Interviewer: This site on a BadM/Rrf2 family transcriptional regulator from Bacillota mixes aromatic rings, charged side chains and a polar loop. How does a binder cover the greasy parts while satisfying the polar groups it takes away from water?

The target sequence is MKISTKGRYGLMLLVDLAEQQSDQPISLKSIAERNNLSEHYLEQLIAPLRNGGFVRSIRGAYGGYVLARHPREIVIEDVLLALEGPITIVDEEIDDGLQVLWDRLREAIHDVLSSMTLQDLVELRQGSSQGYMYYI

The starting 82-residue minibinder is SEEEKKKEWEKFQKEYNKKVDELAKRAKKVKNEEIKEEIFEYIEKILDAIMKGKSGKGLGMYIRQAKEYVEKILELLEEEKQ

Modelled complex:
């Protein structure tokens, strides 16, 4: 199993929004500039994130995006479900006699992802930046 | 030197982020959803190549991979026109 590039960048977009800690809308252009990413690519991530209830768009000259919920209320499994759909260990169509093993792996991944929030990722990334200074 | 590798990576990142933005803009106009999705999958591979090259290790390989992915996107855009 592999978390896709879409999932990774969708989570990075949400972490960026949470890190700004602003009540004001944040433009995709500014997110793209801060993260050295394409604004047009980030637009592809917005629709599923908005449909999932994680971001809201604000119209107007001062418009942009805000988180639709508090970061501690955003469960990571829900974000990945919106971006990638259900996590698949093996194709549903395959019956290799090892379903108990695949079910246990799926459950373990679910347990990790359902126990983490966007706030946890914000804190993890901030600590990781300081940790990079230690390890490198 | 590490400074030279960092400068080379920054040039790679800047050049290919610009290419990705232009290609993503064109891809948004593609009507065939399967082709559009395939194009964005290659865009994501370019983004991964850029990130993997940041350390400088294997940078030449990641640049070649990114170039190949751009070429595949251009082929897909040409197929859409036909």
């Amino acid at each position: 199993m592999k978390i896709s590039t879409k999932g990774r960048y969708g989570l990075m977009l949400l972490v960026d929004l949470a890190e700004q800690q602003s009540d004001q809308p944040i433009s995709l252009k500014s997110i793209a500039e801060r993260n050295n990413l394409s604004e047009h690519y980030l637009e592809q991530l917005i629709a599923p994130l908005r449909n999932g209830g994680f971001v809201r768009s604000i119209r107007g000259a001062y418009g942009g995006y805000v988180l639709a919920r508090h970061p501690r209320e955003i469960v990571i499994e829900d974000v990945l479900l919106a971006l990638e759909g259900p996590i698949t260990i093996v194709d549903e169509e395959i019956d290799d006699g090892l379903q108990v093993l695949w079910d246990r792996l799926r459950e373990a991944i679910h347990d990790v992802l359902s126990s983490m929030t966007l706030q946890d990722l914000v804190e993890l990334r901030q600590g990781s930046s300081q940790g990079y200074m230690y390890y490198i | 030197s590490e400074e030279e590798k960092k400068k080379e990576w920054e040039k790679f990142q800047k050049e290919y982020n610009k290419k990705v933005d232009e290609l993503a803009k064109r891809a948004k106009k593609v009507k065939n959803e399967e082709i559009k999705e395939e194009i964005f999958e290659y865009i994501e591979k370019i983004l991964d190549a850029i990130m993997k090259g940041k350390s400088g290790k294997g940078l030449g390989m990641y640049i070649r991979q990114a170039k190949e992915y751009v070429e595949k996107i251009l082929e897909l855009l040409e197929e859409e026109k036909q």

Designer: It uses two helices. Helix 1 runs past the target's N36 to H40, while helix 2 faces the target's T5, R8, Y9, Y41 and Q44. Every structure and binding effect here is computed, not measured.

Interviewer: Binder I43, in helix 2, rests against target Y41. Would I43→W strengthen binding?

Designer: No, it is predicted to weaken it. The mutant has no reliable placement on the target; perhaps the indole is too bulky.

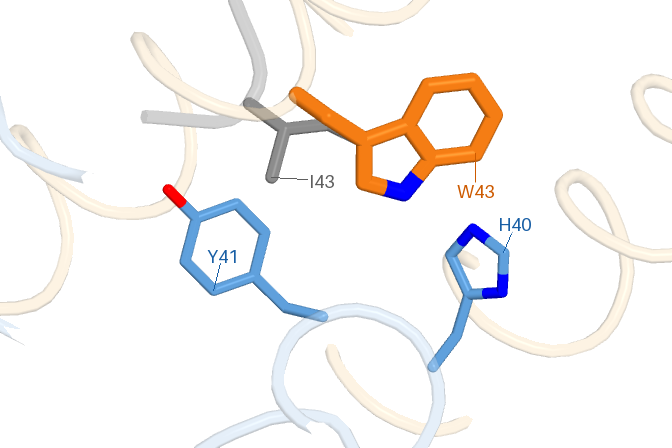
I43→W near target H40 and Y41, with the old side chain gray, the new one orange and target residues blue. Here and below, any dashes link polar atoms that lie close in one sampled model; only those that persist from model to model count as bonds in the text.

Interviewer: Is I43→R, at that same contact with target Y41, worse than the running best?

Designer: Yes, it is predicted to be worse, so the starting design stays. Its binding mode is uncertain too, but both results suggest this position prefers a compact, nonpolar side chain.

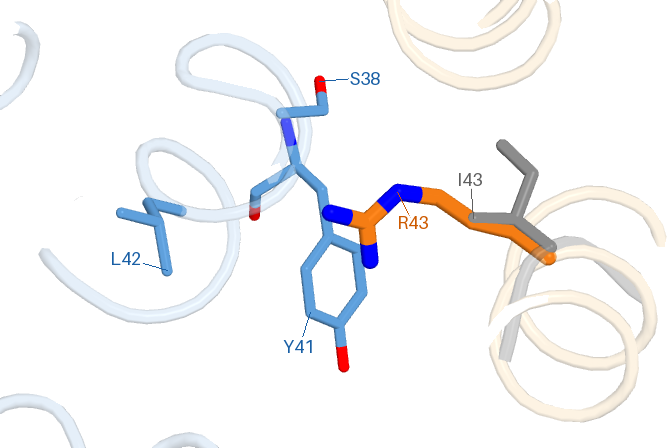
I43→R laid onto the earlier design's pose, with target S38, Y41 and L42.

Interviewer: Binder Q13, in helix 1, grazes target N36, and binder K52, in helix 2, has no lasting contact. What is expected of Q13→H + K52→E?

Designer: The prediction is improved binding, and this becomes the running best. H13 lies against target N36 and hydrogen-bonds to its backbone, while binder N17 trades its own bond there for contact with target L37. E52 forms a salt bridge with target K2. Either mutation could be responsible.

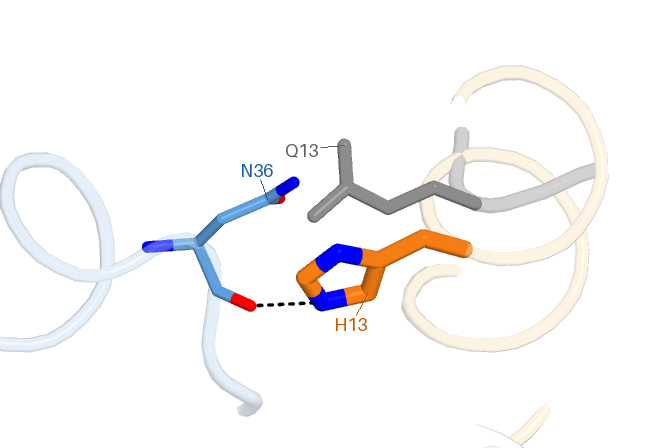
Q13→H beside target N36.

Interviewer: Binder K25, in helix 1, lies against target H40. Would K25→T tighten binding?

Designer: No, modelled binding weakens. T25 hydrogen-bonds to target H40, but binder D21 loses its bond to that ring and binder K28 loses contact with it. The new bond may not repay those losses.

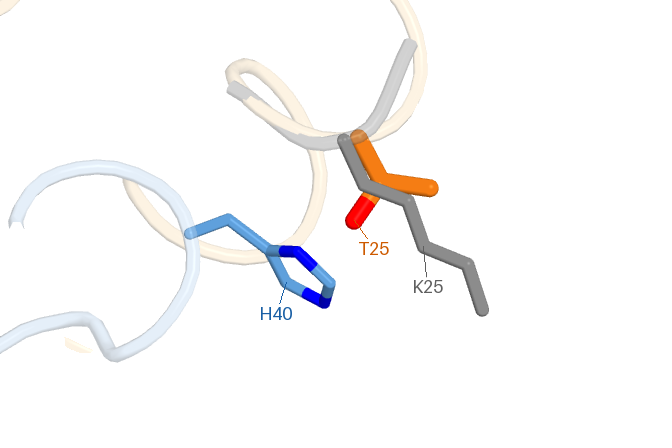
K25→T beside target H40.

Interviewer: Binder A24, next door, also touches target H40. Does the A24→I mutant bind worse than the running best?

Designer: No, it is predicted to bind better, and it is carried forward. I24 reaches both H40 and Y41 of the target, probably filling space that alanine leaves empty. Binder W9 also gains contact with target N36.

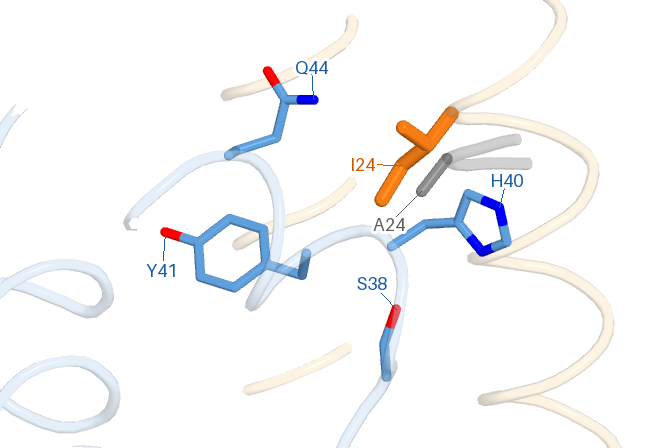
A24→I with target S38, H40, Y41 and Q44.

Interviewer: Binder N17, in helix 1, again bonds to the backbone of target N36 and touches L37 beside it. Binder E52 now pairs with target R8. What should N17→Y + E52→Y do?

Designer: It is expected to diminish binding greatly. No dependable bound arrangement emerges. Crowding the loop and removing a salt bridge are both plausible causes, and this mutant cannot separate them.

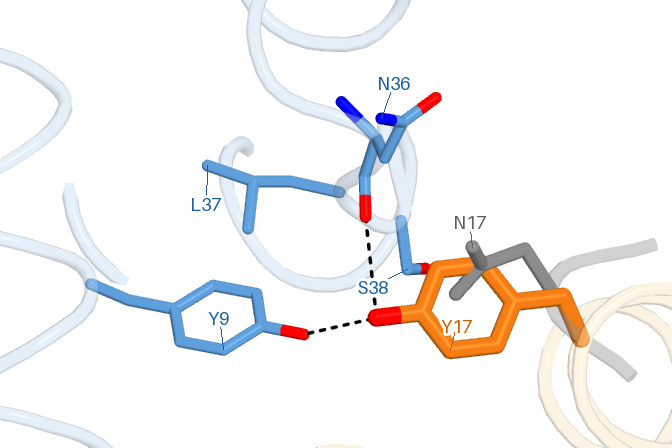
N17→Y with target Y9, N36, L37 and S38.

Interviewer: Binder F40, in helix 2, leans on target Q44. Would binding get stronger with F40→N?

Designer: No, it is expected to weaken. N40 only brushes target Q44, and several helix 1 contacts rearrange. The small amide probably cannot replace the ring's broad surface.

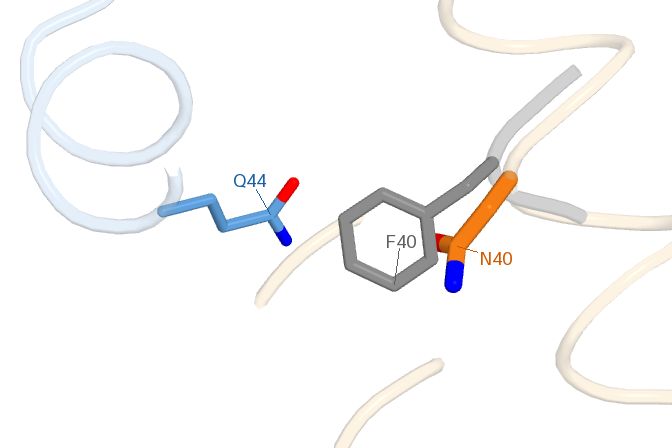
F40→N beside target Q44.

Interviewer: Binder D21, in helix 1, hydrogen-bonds to target S38 and to both the ring and backbone of target H40. Is D21→V worse than the running best?

Designer: Yes, far worse in the prediction, with no trustworthy placement. Valine's side chain cannot accept hydrogen bonds, so it would likely leave those target groups without a partner.

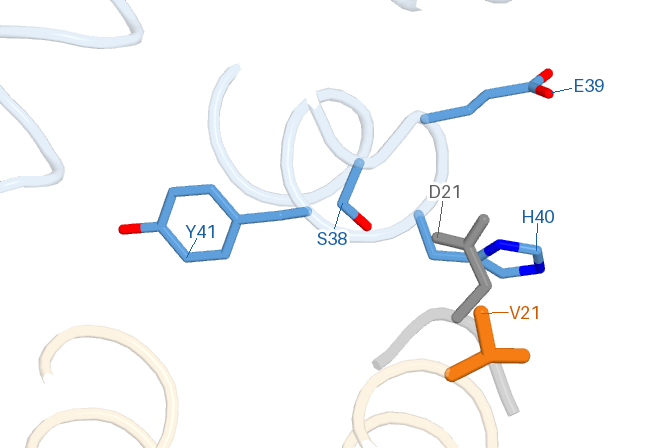
D21→V with target S38, E39, H40 and Y41.

Interviewer: Binder K28, in helix 1, forms a salt bridge with target E43, and binder F40 still meets target Q44. What is the outlook for K28→L + F40→I?

Designer: Much weaker binding is predicted. L28 only skims target Q44, and I40 makes no consistent contact. The charge pair and the ring's packing disappear together, so neither mutation takes the blame alone.

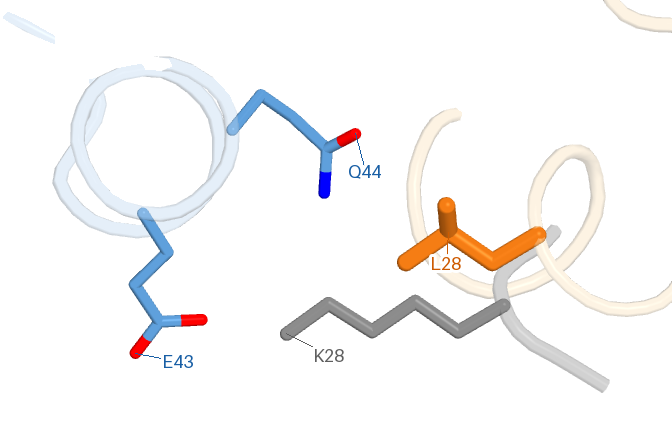
K28→L with target E43 and Q44.

Interviewer: Binder L47, in helix 2, nestles among target T5, Y9 and Y41, its backbone bonding to that Y9. Would L47→N improve binding?

Designer: No, predicted binding falls sharply, and the complex is left uncertain. Asparagine is near leucine in size but polar, which suggests this aromatic patch needs a hydrophobic partner.

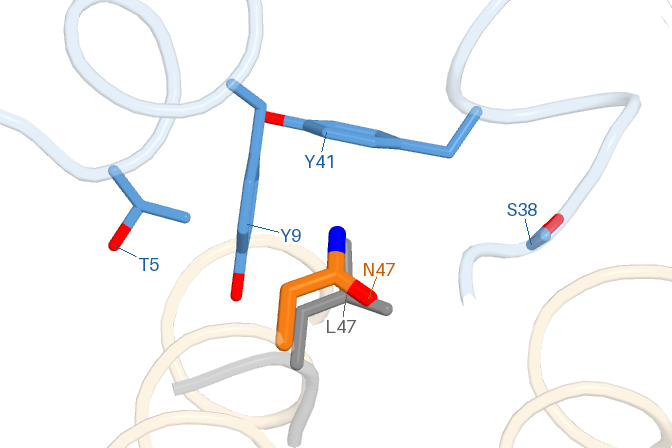
L47→N with target T5, Y9, S38 and Y41.

Interviewer: Binder I24 sits against target H40 and Y41. Is I24→E a poorer binder than the running best?

Designer: Yes, it is computed to be far poorer, with no convincing bound position. Burying a carboxylate against those rings probably costs too much in lost hydration.

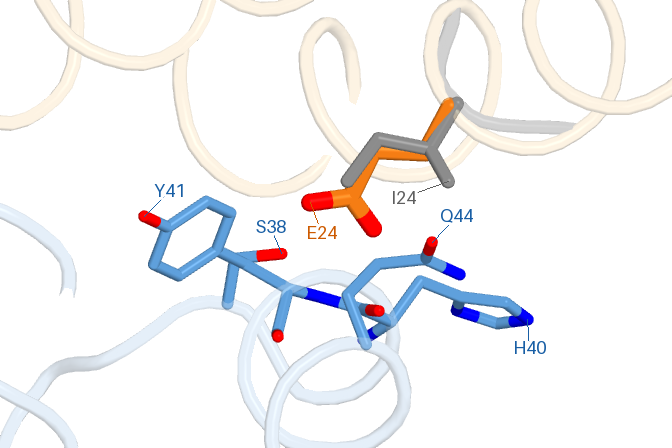
I24→E laid onto the earlier design's pose, with target S38, H40, Y41 and Q44.

Interviewer: Binder E44, in helix 2, touches target T5 and Y41 and hydrogen-bonds to that tyrosine. What is expected from E44→K?

Designer: A large loss of binding is predicted. The mutant cannot be placed with confidence. Lysine removes a hydrogen-bond acceptor and would bring positive charge near target K6, and either could hurt.

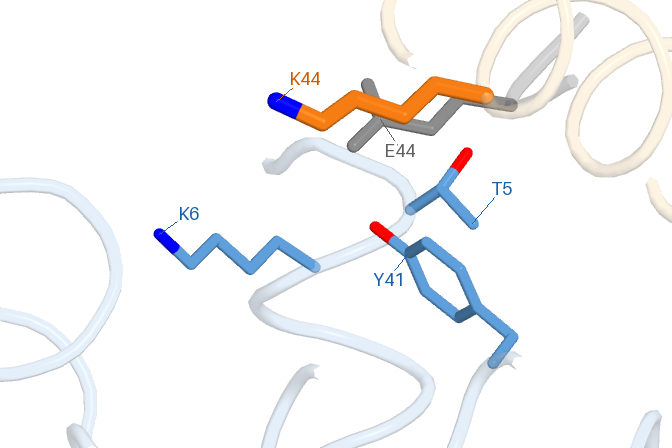
E44→K with target T5, K6 and Y41.

Interviewer: Binder M51, in helix 2, contacts target Y9 and M12. With M51→L, would binding get stronger?

Designer: Yes, it is predicted to strengthen, giving a new running best. L51 keeps both contacts and adds target R8. Leucine is less flexible than methionine, so it may also give up less freedom on binding.

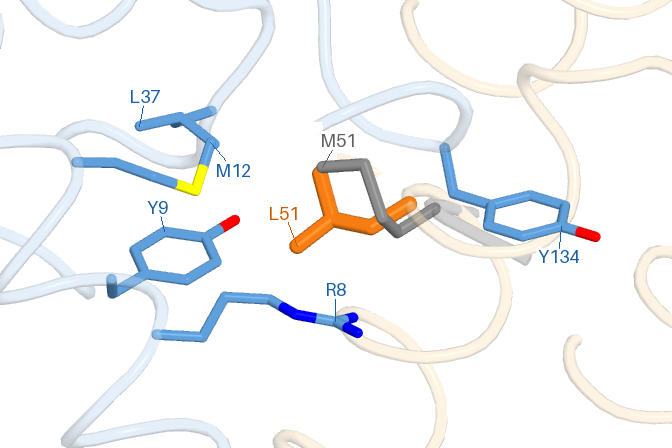
M51→L with target R8, Y9, M12, L37 and Y134.

Interviewer: Binder H13 touches and hydrogen-bonds to target N36. Is the reversion H13→Q worse than the running best?

Designer: No, it is predicted to be about equivalent, and H13 stays. Q13 also lies against target N36 and bonds to its backbone, so either polar residue seems to serve. That hints that K52→E drove the earlier paired gain, though the surrounding design has since changed.

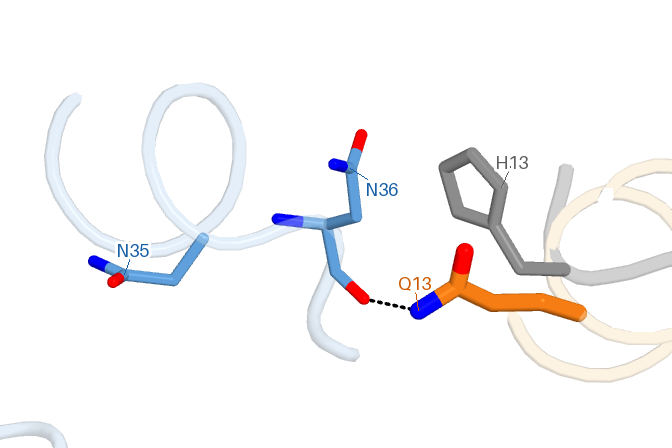
H13→Q with target N35 and N36.

Interviewer: Binder K25 still rests on target H40. What is the likely result of K25→E?

Designer: Improved binding is expected, and the mutation is kept. E25 both lies against target H40 and hydrogen-bonds to it, despite the like charge of target E43 nearby. Binder D21 also settles against target S38. Threonine makes a bond here too, so glutamate's advantage may be having the reach to bond while preserving the packing.

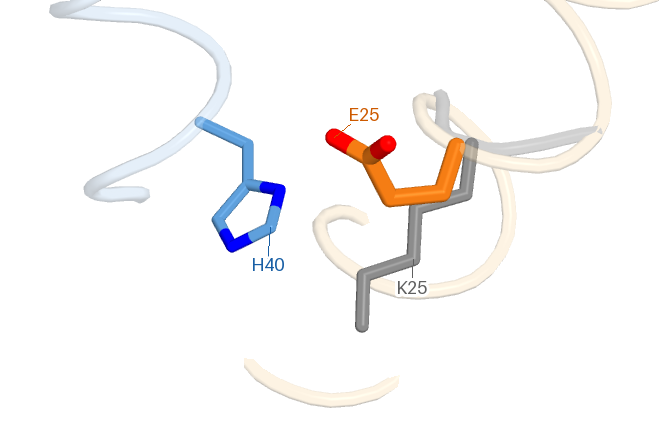
K25→E beside target H40.

Interviewer: Binder K54, in helix 2, only just reaches target N36. Would K54→Q make binding stronger?

Designer: No, modelled binding becomes much weaker. Q54 has no persistent target contact. Binder N17 and D21 lose some packing against the loop, while binder L47 and D48 gain contacts. These shifts do not readily explain so large a drop.

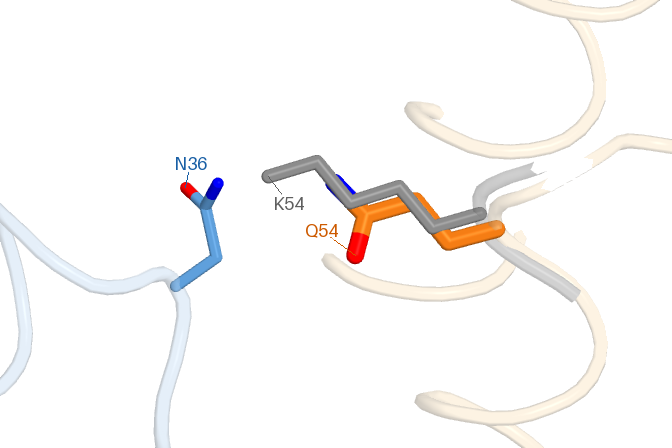
K54→Q beside target N36.

Interviewer: Binder N17 now bonds to the backbone of target N36 and S38, and binder I24 meets target H40 and Y41. Is N17→S + I24→M worse than the running best?

Designer: Yes, it is predicted to be far worse, and its placement is unresolved. Serine may be too short to bridge the loop, or methionine may fit poorly; the pair cannot tell us which.

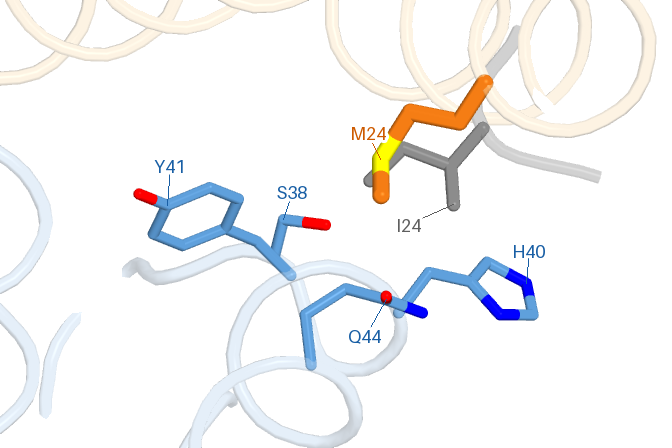
I24→M, from the double mutant, with target S38, H40, Y41 and Q44.

Interviewer: What is expected of I24→M alone, at that contact with target H40 and Y41?

Designer: Computed binding is greatly diminished. M24 touches both rings and target Q44 as well, while binder E44 loses a salt bridge with target K6. Isoleucine's stiff, branched shape may matter more than extra reach. Since this mutation suffices for a large drop, the effect of N17→S remains unknown.

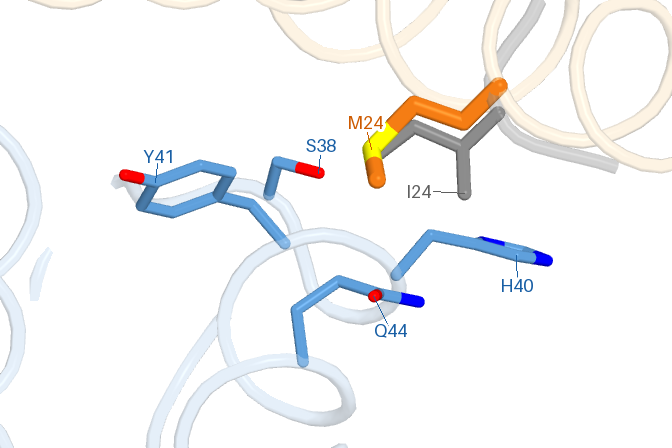
I24→M alone, with target S38, H40, Y41 and Q44.

Interviewer: Which design comes out best overall?

Designer: The one carrying Q13→H + A24→I + K25→E + M51→L + K52→E. It is predicted to bind far better than the start, with a confidently modelled interface.

Its sequence is SEEEKKKEWEKFHKEYNKKVDELIERAKKVKNEEIKEEIFEYIEKILDAILEGKSGKGLGMYIRQAKEYVEKILELLEEEKQ

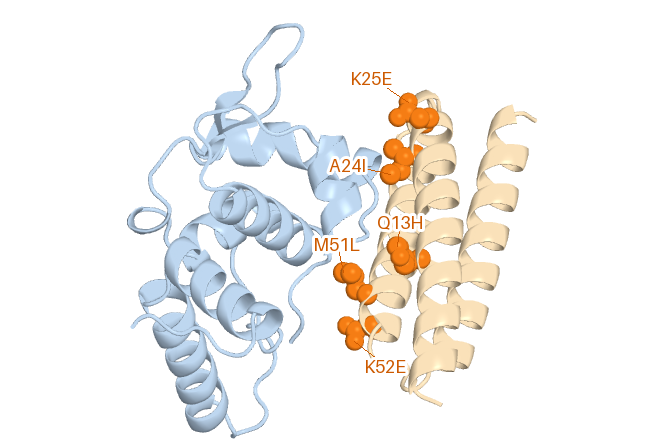
The final complex, with the target pale blue, the binder pale orange and side chains that differ from the start as orange spheres.

Interviewer: So what does this target want from a binder?

Designer: The predictions favor branched hydrophobic side chains over the target's Y9, M12, H40 and Y41: isoleucine at binder positions 24 and 43, and leucine at 47 and 51. Binder F40 adds a broad ring against target Q44.

Around these, they favor carboxylates with specific partners: binder D21 for target S38 and the adjoining backbone, binder E25 for target H40, and binder E44 for target Y41 and K6. Binder D48 and E52 pair with target K2 and R8, and binder N17 bonds to the loop backbone, though no mutant isolates those contributions. Binder position 13 accepts histidine or glutamine.

On the binder, the predictions argue against tryptophan or arginine at 43, glutamate or methionine at 24, small polar residues at 25, 40 or 47, a nonpolar residue at 21 and reversed charge at 44. They also favor keeping K54, even though it makes little contact with the target.